The surface this antibody Fv covers on a Bacillus transposase has two parts: a helix end that runs into a positively charged loop, and a second helix that offers hydrophobic side chains followed by acidic ones. All structures and binding effects described here come from a structure prediction model, not from laboratory tests.

Target sequence: MKNHTRNSKGQLLQTNKKWSHLKQKQSETVSNWLREAYIEKIKVHNRRVKPREHEDVLEKVMSKIYDREIWIPDYEVEKYYKGKINKWYNKHISLEEKNDKKEQI

Starting antibody: VH: QVHLQQSGAELLRPGTSVKMSCKASGYIPPDLSIGWTKQRPGHGLEWIGDIVFGSGVINYNEKFKGKATLTADKSSSTAYMQFSSLTSEDSAIYYCARLKLFQGGSVVMAYWGQGTSVTVSS VL: DIILTQDELSNPVTSGESVSISCRSSKSVVDSDGNNYLNWFLQRPGQSPQLLIYLASERFSGVSDRFSGSGSGTDFTLEISRVKAEDVGVYYCQQNLSERYTFGGGTKLEIK

Backbone model:
């Protein structure tokens, strides 16, 4: 069996490709897209991200992945994303707390 | 940190409306979020709703939908709350507060304005 | 809605004593992250509420270490050690687990 499959639109997908198989520029680009979309959801709602909003982030970024012809299964992107969101959240909170203290002099 | 200055006391008749303001000064975070509470003697504190300045997303307590209207003017860093169809039950002190994001995704009213007293009398 | 119940203190408190204020929730305020989404506020006479404790036990910036929060799930306590005149007021617990935030009825602290 080939290590590719097709989605409902007939597009080829590499079903056995892992996140670690991405070229460094590709993984950094996708990581930045995920982080930016995640932080944007926090800014829009000023609360923790809900399951539906996680789906929105992943859907948006997967669309960009397909447009750039980056071959990676959506479950690998989701796994990476779920493993990173706490770090991104904590950094966002730390930056905001630093800004609050700075303006108090 | 942000300082919140609320508009002055209001004396109103039943059936009218009121619009009160909450002006932010000092440090104004880019994602400023302002929540509103109602305090009547003997009834404690009730959350009314909140608004995020940047996105304009509003959350209402279902009890106050149709009664309260929240708006924000980013250029003046001012949040507004309008109450319609006033009754004596609307007589209260109304507070605005910054909803600050903490670890774990906790959102808490951390910095409060001084309050606006509203009295509705026939 | 999550209902928070606070008991009244029986008597005014003597300055220098410790006092405990209870808050009971009709539903657990613990999320999947293990955090307790319960906060404590003080409203001094004629003043706005001020945040004391968030996430059940975390002191807000500038709050004296005489204030200590504890408990989990549905039962929570605010402890105030070496009570001072400035501690007079009404103490509210508040849950923010759900987007429909709710407050307890308040517990009045008086000093004799």
């Amino acid at each position: 069996m080939k290590n590719h499959t097709r989605n409902s639109k007939g597009q080829l997908l590499q079903t056995n490709k892992k996140w670690s198989h991405l070229k460094q520029k590709q993984s950094e680009t996708v990581s930045n897209w995920l982080r930016e979309a995640y932080i944007e959801k926090i800014k829009v709602h000023n609360r923790r991200v809900k399951p539906r909003e996680h789906e929105d982030v992943l859907e948006k970024v997967m669309s960009k992945i397909y447009d750039r012809e980056i071959w990676i299964p959506d479950y690998e992107v989701e796994k990476y994303y779920k493993g990173k969101i706490n770090k991104w959240y904590n950094k966002h909170i730390s930056l905001e707390e630093k800004n609050d203290k700075k303006e108090q002099i | 940190q942000v300082h919140l200055q609320q508009s002055g006391a209001e004396l109103l008749r039943p059936g009218t409306s009121v619009k009160m303001s909450c002006k932010a000064s000092g440090y104004i975070p880019p994602d400023l979020s302002i929540g509103w509470t109602k305090q009547r003697p003997g009834h404690g504190l009730e959350w009314i709703g909140d608004i995020v300045f940047g996105s304009g997303v509003i959350n209402y307590n279902e009890k106050f939908k149709g009664k309260a209207t929240l708006t924000a003017d980013k250029s003046s860093s001012t949040a507004y709350m309008q109450f319609s169809s006033l009754t004596s039950e609307d007589s209260a002190i109304y507070y605005c507060a910054r909803l600050k994001l903490f670890q774990g995704g906790s959102v808490v009213m951390a910095y409060w304005g001084q309050g606006t007293s509203v009295t509705v009398s026939s | 809605d999550i209902i928070l119940t606070q008991d009244e203190l029986s008597n005014p408190v003597t300055s220098g004593e410790s006092v405990s204020i209870s808050c009971r929730s009709s539903k657990s305020v613990v999320d999947s992250d293990g955090n307790n989404y319960l906060n404590w506020f003080l409203q001094r006479p004629g003043q706005s509420p001020q945040l004391l404790i968030y996430l059940a036990s975390e002191r807000f910036s500038g709050v004296s270490d005489r204030f200590s929060g504890s408990g989990s799930g549905t039962d929570f306590t605010l402890e105030i050690s070496r009570v001072k005149a400035e501690d007079v007021g009404v103490y509210y617990c508040q849950q923010n687990l759900s987007e429909r935030y709710t407050f307890g009825g308040g517990t009045k602290l008086e000093i004799k």

Antibody residues carry H: or L: for the heavy or light chain, and target residues have no prefix. Numbering is sequential along each chain. Each variant is built on and compared with the baseline, the best design so far.

## A longer acid in CDR-L1

What happens with D to E at position L:33, where the aspartate forms a salt bridge with the target's R48?

Prediction: The variant scores above the baseline and replaces it. The glutamate makes no lasting contact in this model, and L:D31 stops resting against R48, so the contacts do not explain the gain.

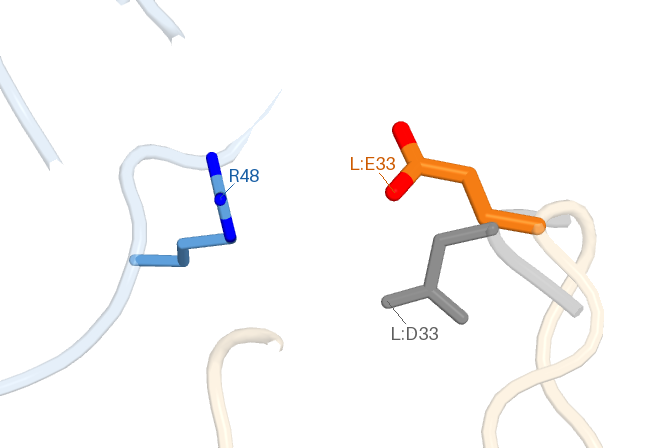
D to E at position L:33 near R48, with the old side chain gray, the new one orange and target residues blue. Dashes in these pictures mark polar contacts in a single prediction; the text goes by what most predictions agree on, which may be fewer bonds.

## An extra carbon in CDR-H3

H:V107 lies against R47. What comes of V to I at position H:107?

Prediction: This mutation is expected to hurt badly. Isoleucine still lies against R47. Its extra bulk may disturb the loop, but the contacts show no clear cause.

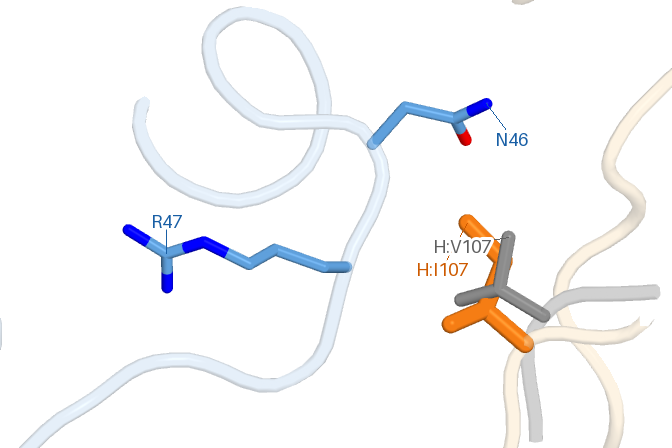
V to I at position H:107, beside N46 and R47.

## From ring to serine

H:Y27 hydrogen bonds to N99 and leans on N99 and D100. How does Y to S at position H:27 fare?

Prediction: It scores far below the baseline, and the model cannot place the antibody with confidence. Serine keeps a hydroxyl but probably lacks the reach and broad surface that the ring offers this helix.

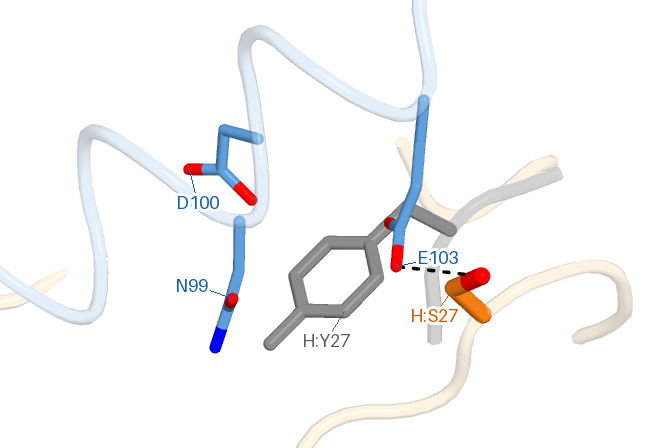
Y to S at position H:27, with N99, D100 and E103.

## A shorter hydrophobic side chain

What about L to V at position H:101, where leucine nestles among N46, R47 and I93?

Prediction: The variant underperforms severely in silico, with no reliable binding arrangement. Leucine spans the target's loop and helix, and valine, which is shorter and branches nearer the backbone, likely cannot reach both.

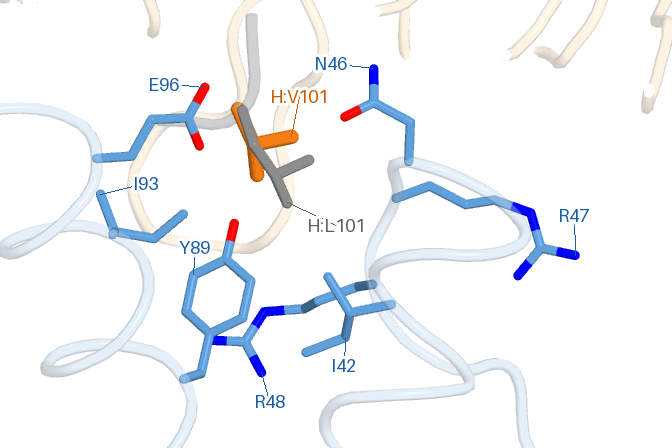
L to V at position H:101, overlaid on the earlier pose among N46, R47, Y89 and I93.

## Glycine in CDR-H1

H:D31 touches K43 and sits near the similarly charged E96. What does D to G at position H:31 do?

Prediction: It is expected to help, and it joins the baseline. Glycine only grazes K43 and N46, while H:P30 now settles against K43. The target's N46 loses a hydrogen bond from H:S33 and contact with H:L101. Less charge repulsion, or more room for the loop, may outweigh those losses.

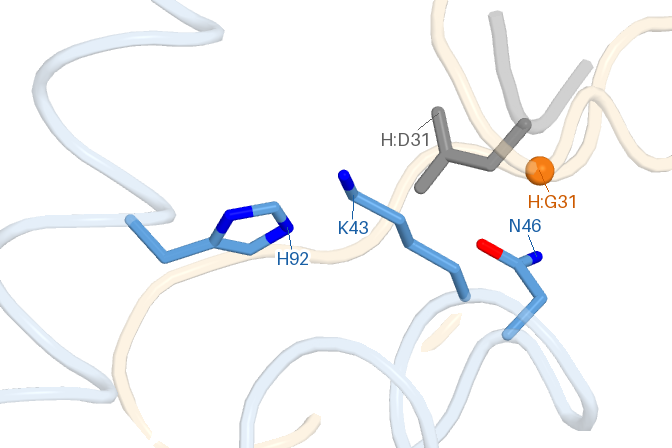
D to G at position H:31, with K43, N46 and H92.

## A charge beside the acidic helix

H:P29 only brushes E96. What follows from P to R at position H:29?

Prediction: The variant scores below the baseline. Arginine forms salt bridges with E96, D100 and E103 and touches N99, but H:Y27 loses its hold on N99, and H:Q1 loses its backbone hydrogen bond with D100. The new charge pairs apparently fail to repay these losses, and proline's rigidity may also matter.

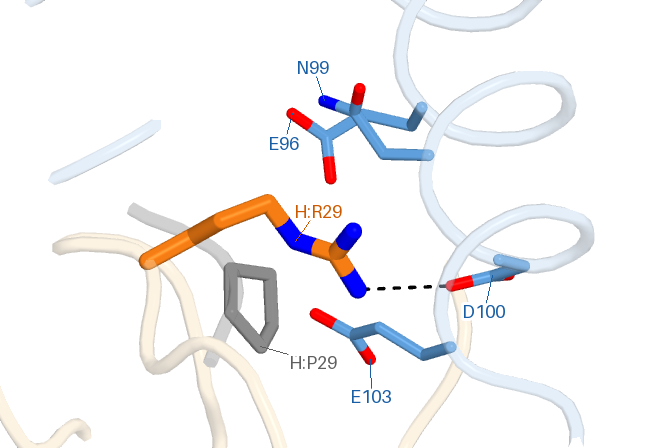
P to R at position H:29, facing E96, N99, D100 and E103.

## A mutation in each chain

H:G104 skims R48 and Y89, while L:D31 has no stable target contact. How do G to R at position H:104 and D to N at position L:31 work together?

Prediction: The pair outperforms the baseline in silico, and both mutations carry forward. H:R104 hydrogen bonds to R48 through its backbone, and L:N31 lightly touches the same residue. Elsewhere, H:S55 now uses its own backbone to bond with that of V44, and H:R98 loses its salt bridge to E96. A better fit around R48 is plausible, but neither mutation can be credited alone.

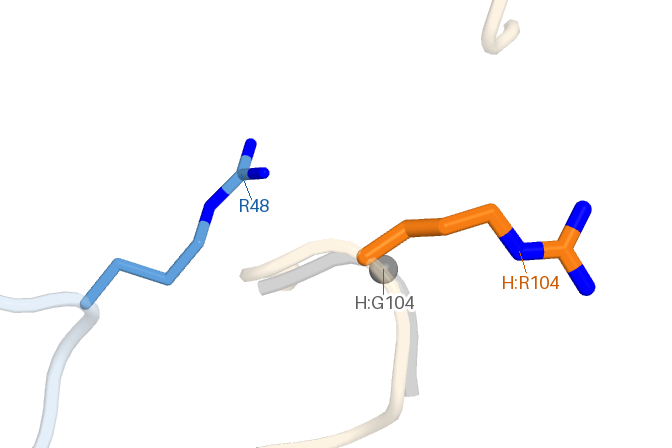
G to R at position H:104, next to R48.

## Valine in a new setting

H:L101 now rests against R47, Y89 and I93. How does L to V at position H:101 behave on this baseline?

Prediction: Again it scores far lower, and the model finds no trustworthy placement. The repeat suggests that leucine's reach matters in both backgrounds.

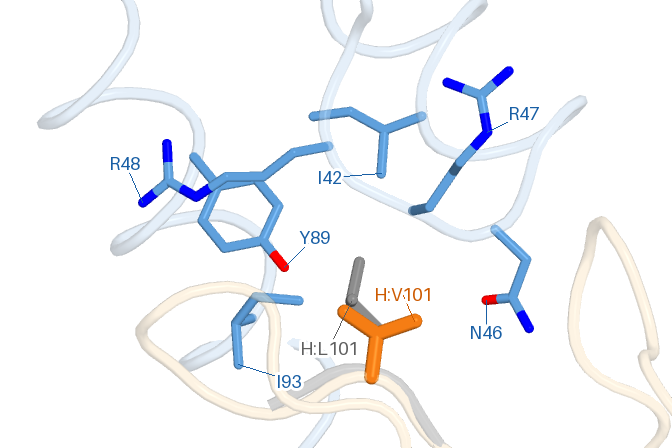
L to V at position H:101, surrounded by I42, R47, Y89 and I93.

## Two hydrophobic swaps

H:V107 now just grazes N46, and H:Y111 lies against D100. What results from V to I at position H:107 plus Y to L at position H:111?

Prediction: The variant scores about level with the baseline, which stays. H:I107 meets R47, while H:L111 has no consistent contact. Isoleucine's earlier penalty is not apparent, which could reflect either the changed baseline or the partner mutation.

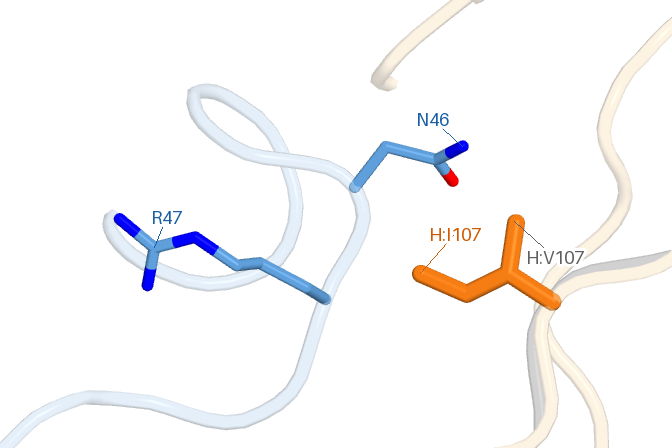
V to I at position H:107, with N46 and R47.

## From aromatic to basic

H:F102 hydrogen bonds to Y89 through its backbone. What is the effect of F to R at position H:102?

Prediction: It is expected to hurt a great deal. Arginine keeps that bond and adds a salt bridge to D100, but H:Y27 loses its bond to E96 and its contact with D100, and H:Q1 switches from D100 to E103. The arginine may be competing for an already occupied patch.

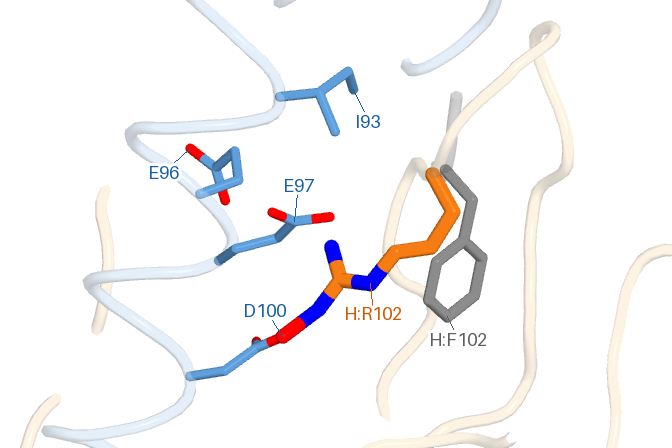
F to R at position H:102, alongside I93, E96, E97 and D100.

## Glycine in CDR-H3

The backbone of H:L99 hydrogen bonds to N46. What happens with L to G at position H:99?

Prediction: The variant falls far below the baseline. The antibody shifts on the target, the bond disappears, and H:S33 no longer rests on N46. Leucine probably steadies the loop in a way that flexible glycine cannot.

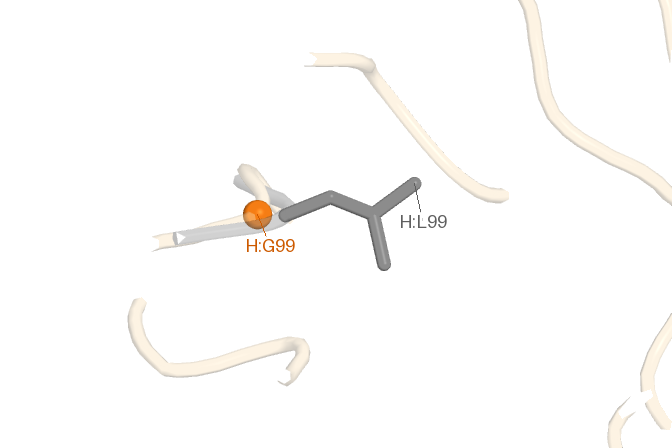
L to G at position H:99, with the old antibody overlaid on the new pose.

## Isoleucine in CDR-H1

H:G31 makes only glancing contact with K43 and N46. How does G to I at position H:31 compare?

Prediction: It underperforms in silico. Isoleucine presses against both residues, yet H:Y27 loses its hydrogen bonds to E96 and N99, and H:Q1 its bond to D100. Since glycine also scores above aspartate, small size or backbone freedom may be what suits this position.

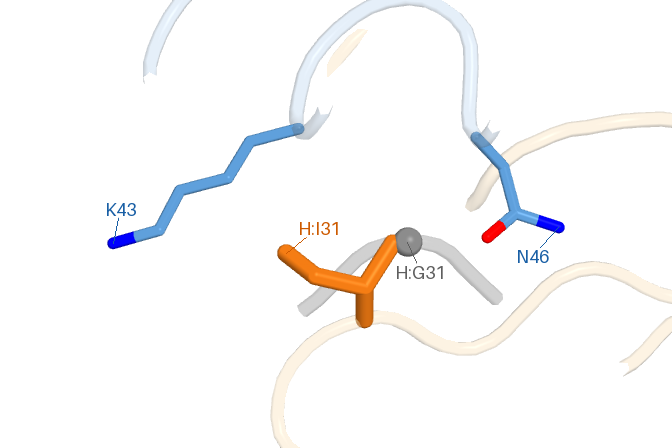
G to I at position H:31, near K43 and N46.

## A ring in CDR-H2

What does G to F at position H:54 bring, where glycine scarcely reaches V44?

Prediction: Little change is expected, and the mutation is not kept. The ring finds no steady partner on the target, which may explain the tie, although H:Y27 and H:R98 gain contacts with E96.

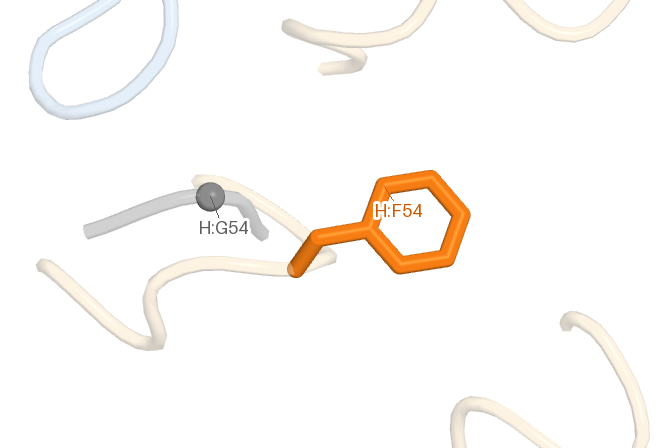
G to F at position H:54, with the old antibody superimposed on the new pose.

## An acid between loop and helix

H:L101 sits against R47, Y89 and I93. What about L to E at position H:101?

Prediction: This variant scores far below the baseline, and its binding geometry is uncertain. Glutamate could in principle pair with R47, but burying a charge beside Y89 and I93 is likely costly. Together with valine, it points to a need for both reach and hydrophobicity.

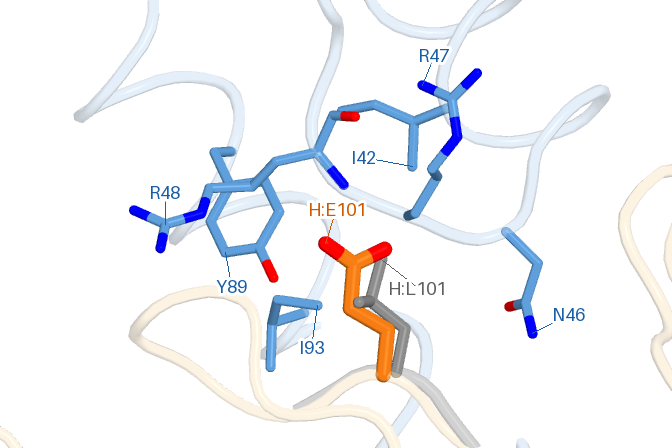
L to E at position H:101, overlaid on the earlier pose near R47, Y89 and I93.

## Two small additions

H:S55 touches V44 and shares a backbone hydrogen bond with it, while the backbone of H:G105 bonds to Y89. How do S to T at position H:55 and G to S at position H:105 fare?

Prediction: Together they are expected to hurt severely. H:T55 touches V44 and H45 but loses the backbone bond. H:S105 keeps its bond to Y89 and adds one to R48, which loses both its bond from H:R104 and the salt bridge that L:E33 makes in this baseline. Either mutation, or both, could be responsible.

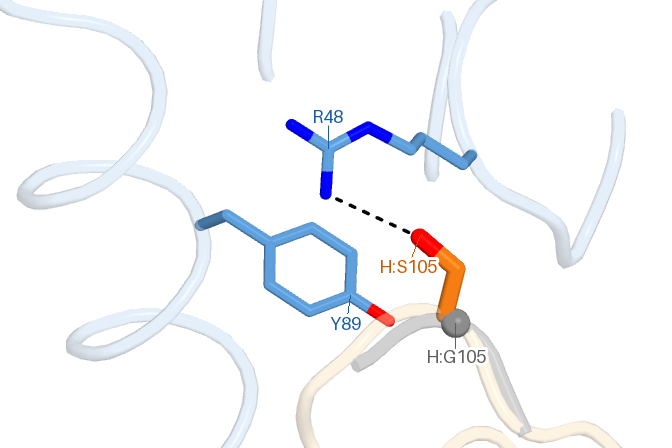
G to S at position H:105, with R48 and Y89.

## The end of CDR-H3

H:Y111 leans on D100. What follows from Y to G at position H:111?

Prediction: The result is roughly a tie, so the baseline stands. The contact with D100 goes, as does the bond from H:Y27 to N99, while H:Q1, H:Y27 and H:G31 gain contacts elsewhere. As the leucine variant also suggests, this ring seems dispensable.

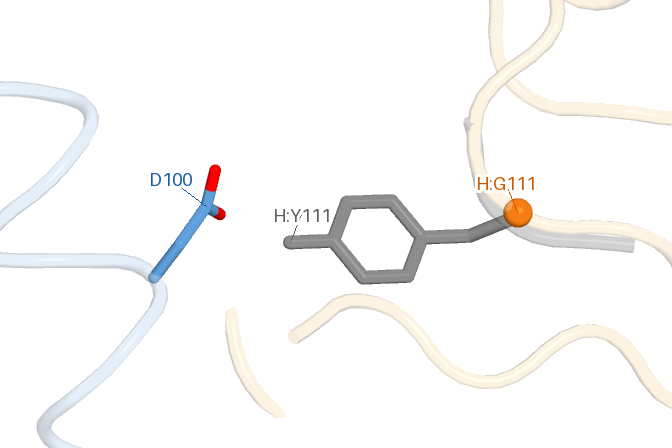
Y to G at position H:111, beside D100.

## From amide to arginine

H:Q103 lightly brushes Y89 and I93. What does Q to R at position H:103 change?

Prediction: It performs about the same in silico and is not adopted. Arginine touches the same residues just as lightly, suggesting that this side chain contributes little to the interface.

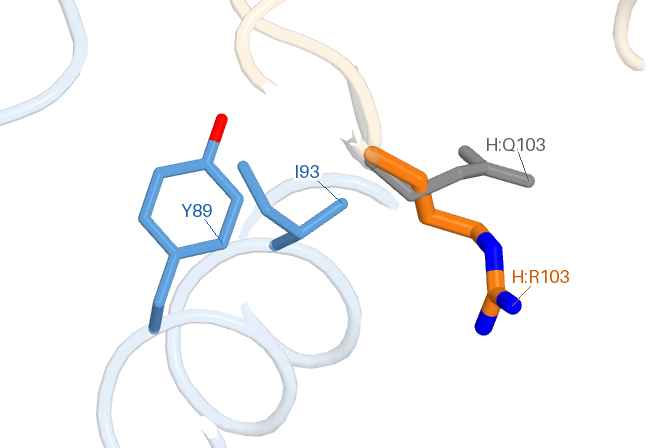
Q to R at position H:103, near Y89 and I93.

## Leucine beside the target loop

H:S33 rests against N46. How does S to L at position H:33 turn out?

Prediction: It underperforms by a wide margin. Leucine contacts R47 instead, and R47 gains a salt bridge with H:D50 and a hydrogen bond with L:Y101. Meanwhile, the backbone bonds from H:S55 to V44 and from H:R104 to R48 vanish. The added bulk probably changes how the target loop is seated.

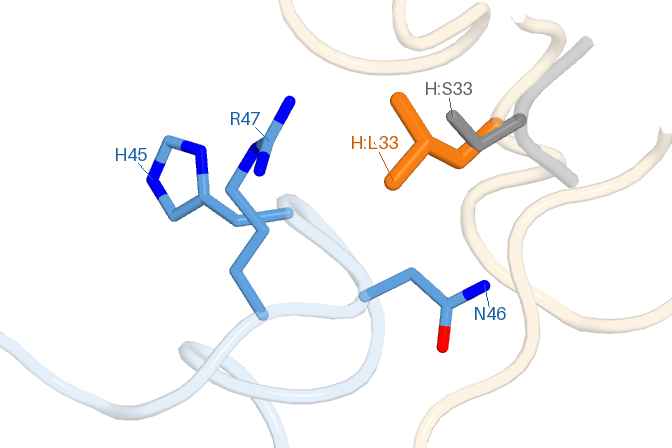
S to L at position H:33, with H45, N46 and R47.

## What this target wants

The best design combines D to E at position L:33, D to G at position H:31, G to R at position H:104 and D to N at position L:31. It scores far above the starting antibody, and its interface is predicted with confidence.

Final antibody: VH: QVHLQQSGAELLRPGTSVKMSCKASGYIPPGLSIGWTKQRPGHGLEWIGDIVFGSGVINYNEKFKGKATLTADKSSSTAYMQFSSLTSEDSAIYYCARLKLFQRGSVVMAYWGQGTSVTVSS VL: DIILTQDELSNPVTSGESVSISCRSSKSVVNSEGNNYLNWFLQRPGQSPQLLIYLASERFSGVSDRFSGSGSGTDFTLEISRVKAEDVGVYYCQQNLSERYTFGGGTKLEIK

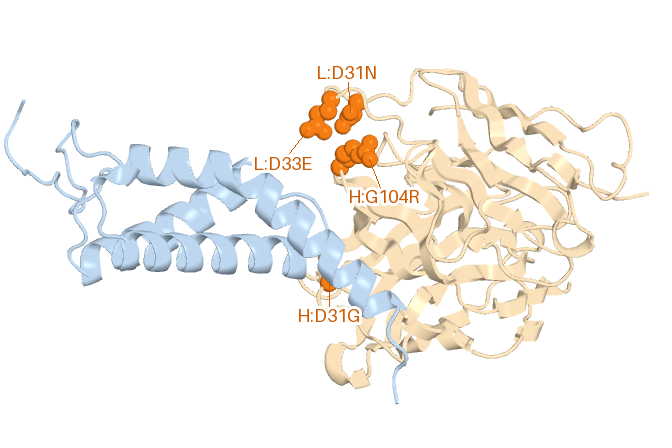
The whole final complex, with the target pale blue, the antibody pale orange and side chains that differ from the start as orange spheres.

The predictions favor an interface carried by the heavy chain. It needs a hydrophobic side chain with leucine's reach at H:101, against R47, Y89 and I93, and a large hydrogen-bonding ring at H:27, against E96, N99 and D100. Leucine at H:99 and phenylalanine at H:102 are worth keeping even though they bond through their backbones. H:R98 and H:K100 pair with the acidic helix, although no variant tests them.

Around the target loop, the predictions favor small residues, with glycine at H:31 and serine at H:33. Near R48 they prefer glutamate at L:33 and the combination of H:R104 with L:N31. Positions H:54, H:103 and H:111 tolerate the substitutions tried.

The mutations to avoid are those that shorten H:L101 or make it acidic, strip down H:Y27 or H:L99, or enlarge H:S55 and H:G105 together. Isoleucine at H:107 is risky, depending on context. Extra salt bridges also deserve caution, since variants that gain them at the expense of the hydrogen bonds made by H:Y27 or H:R104 score lower.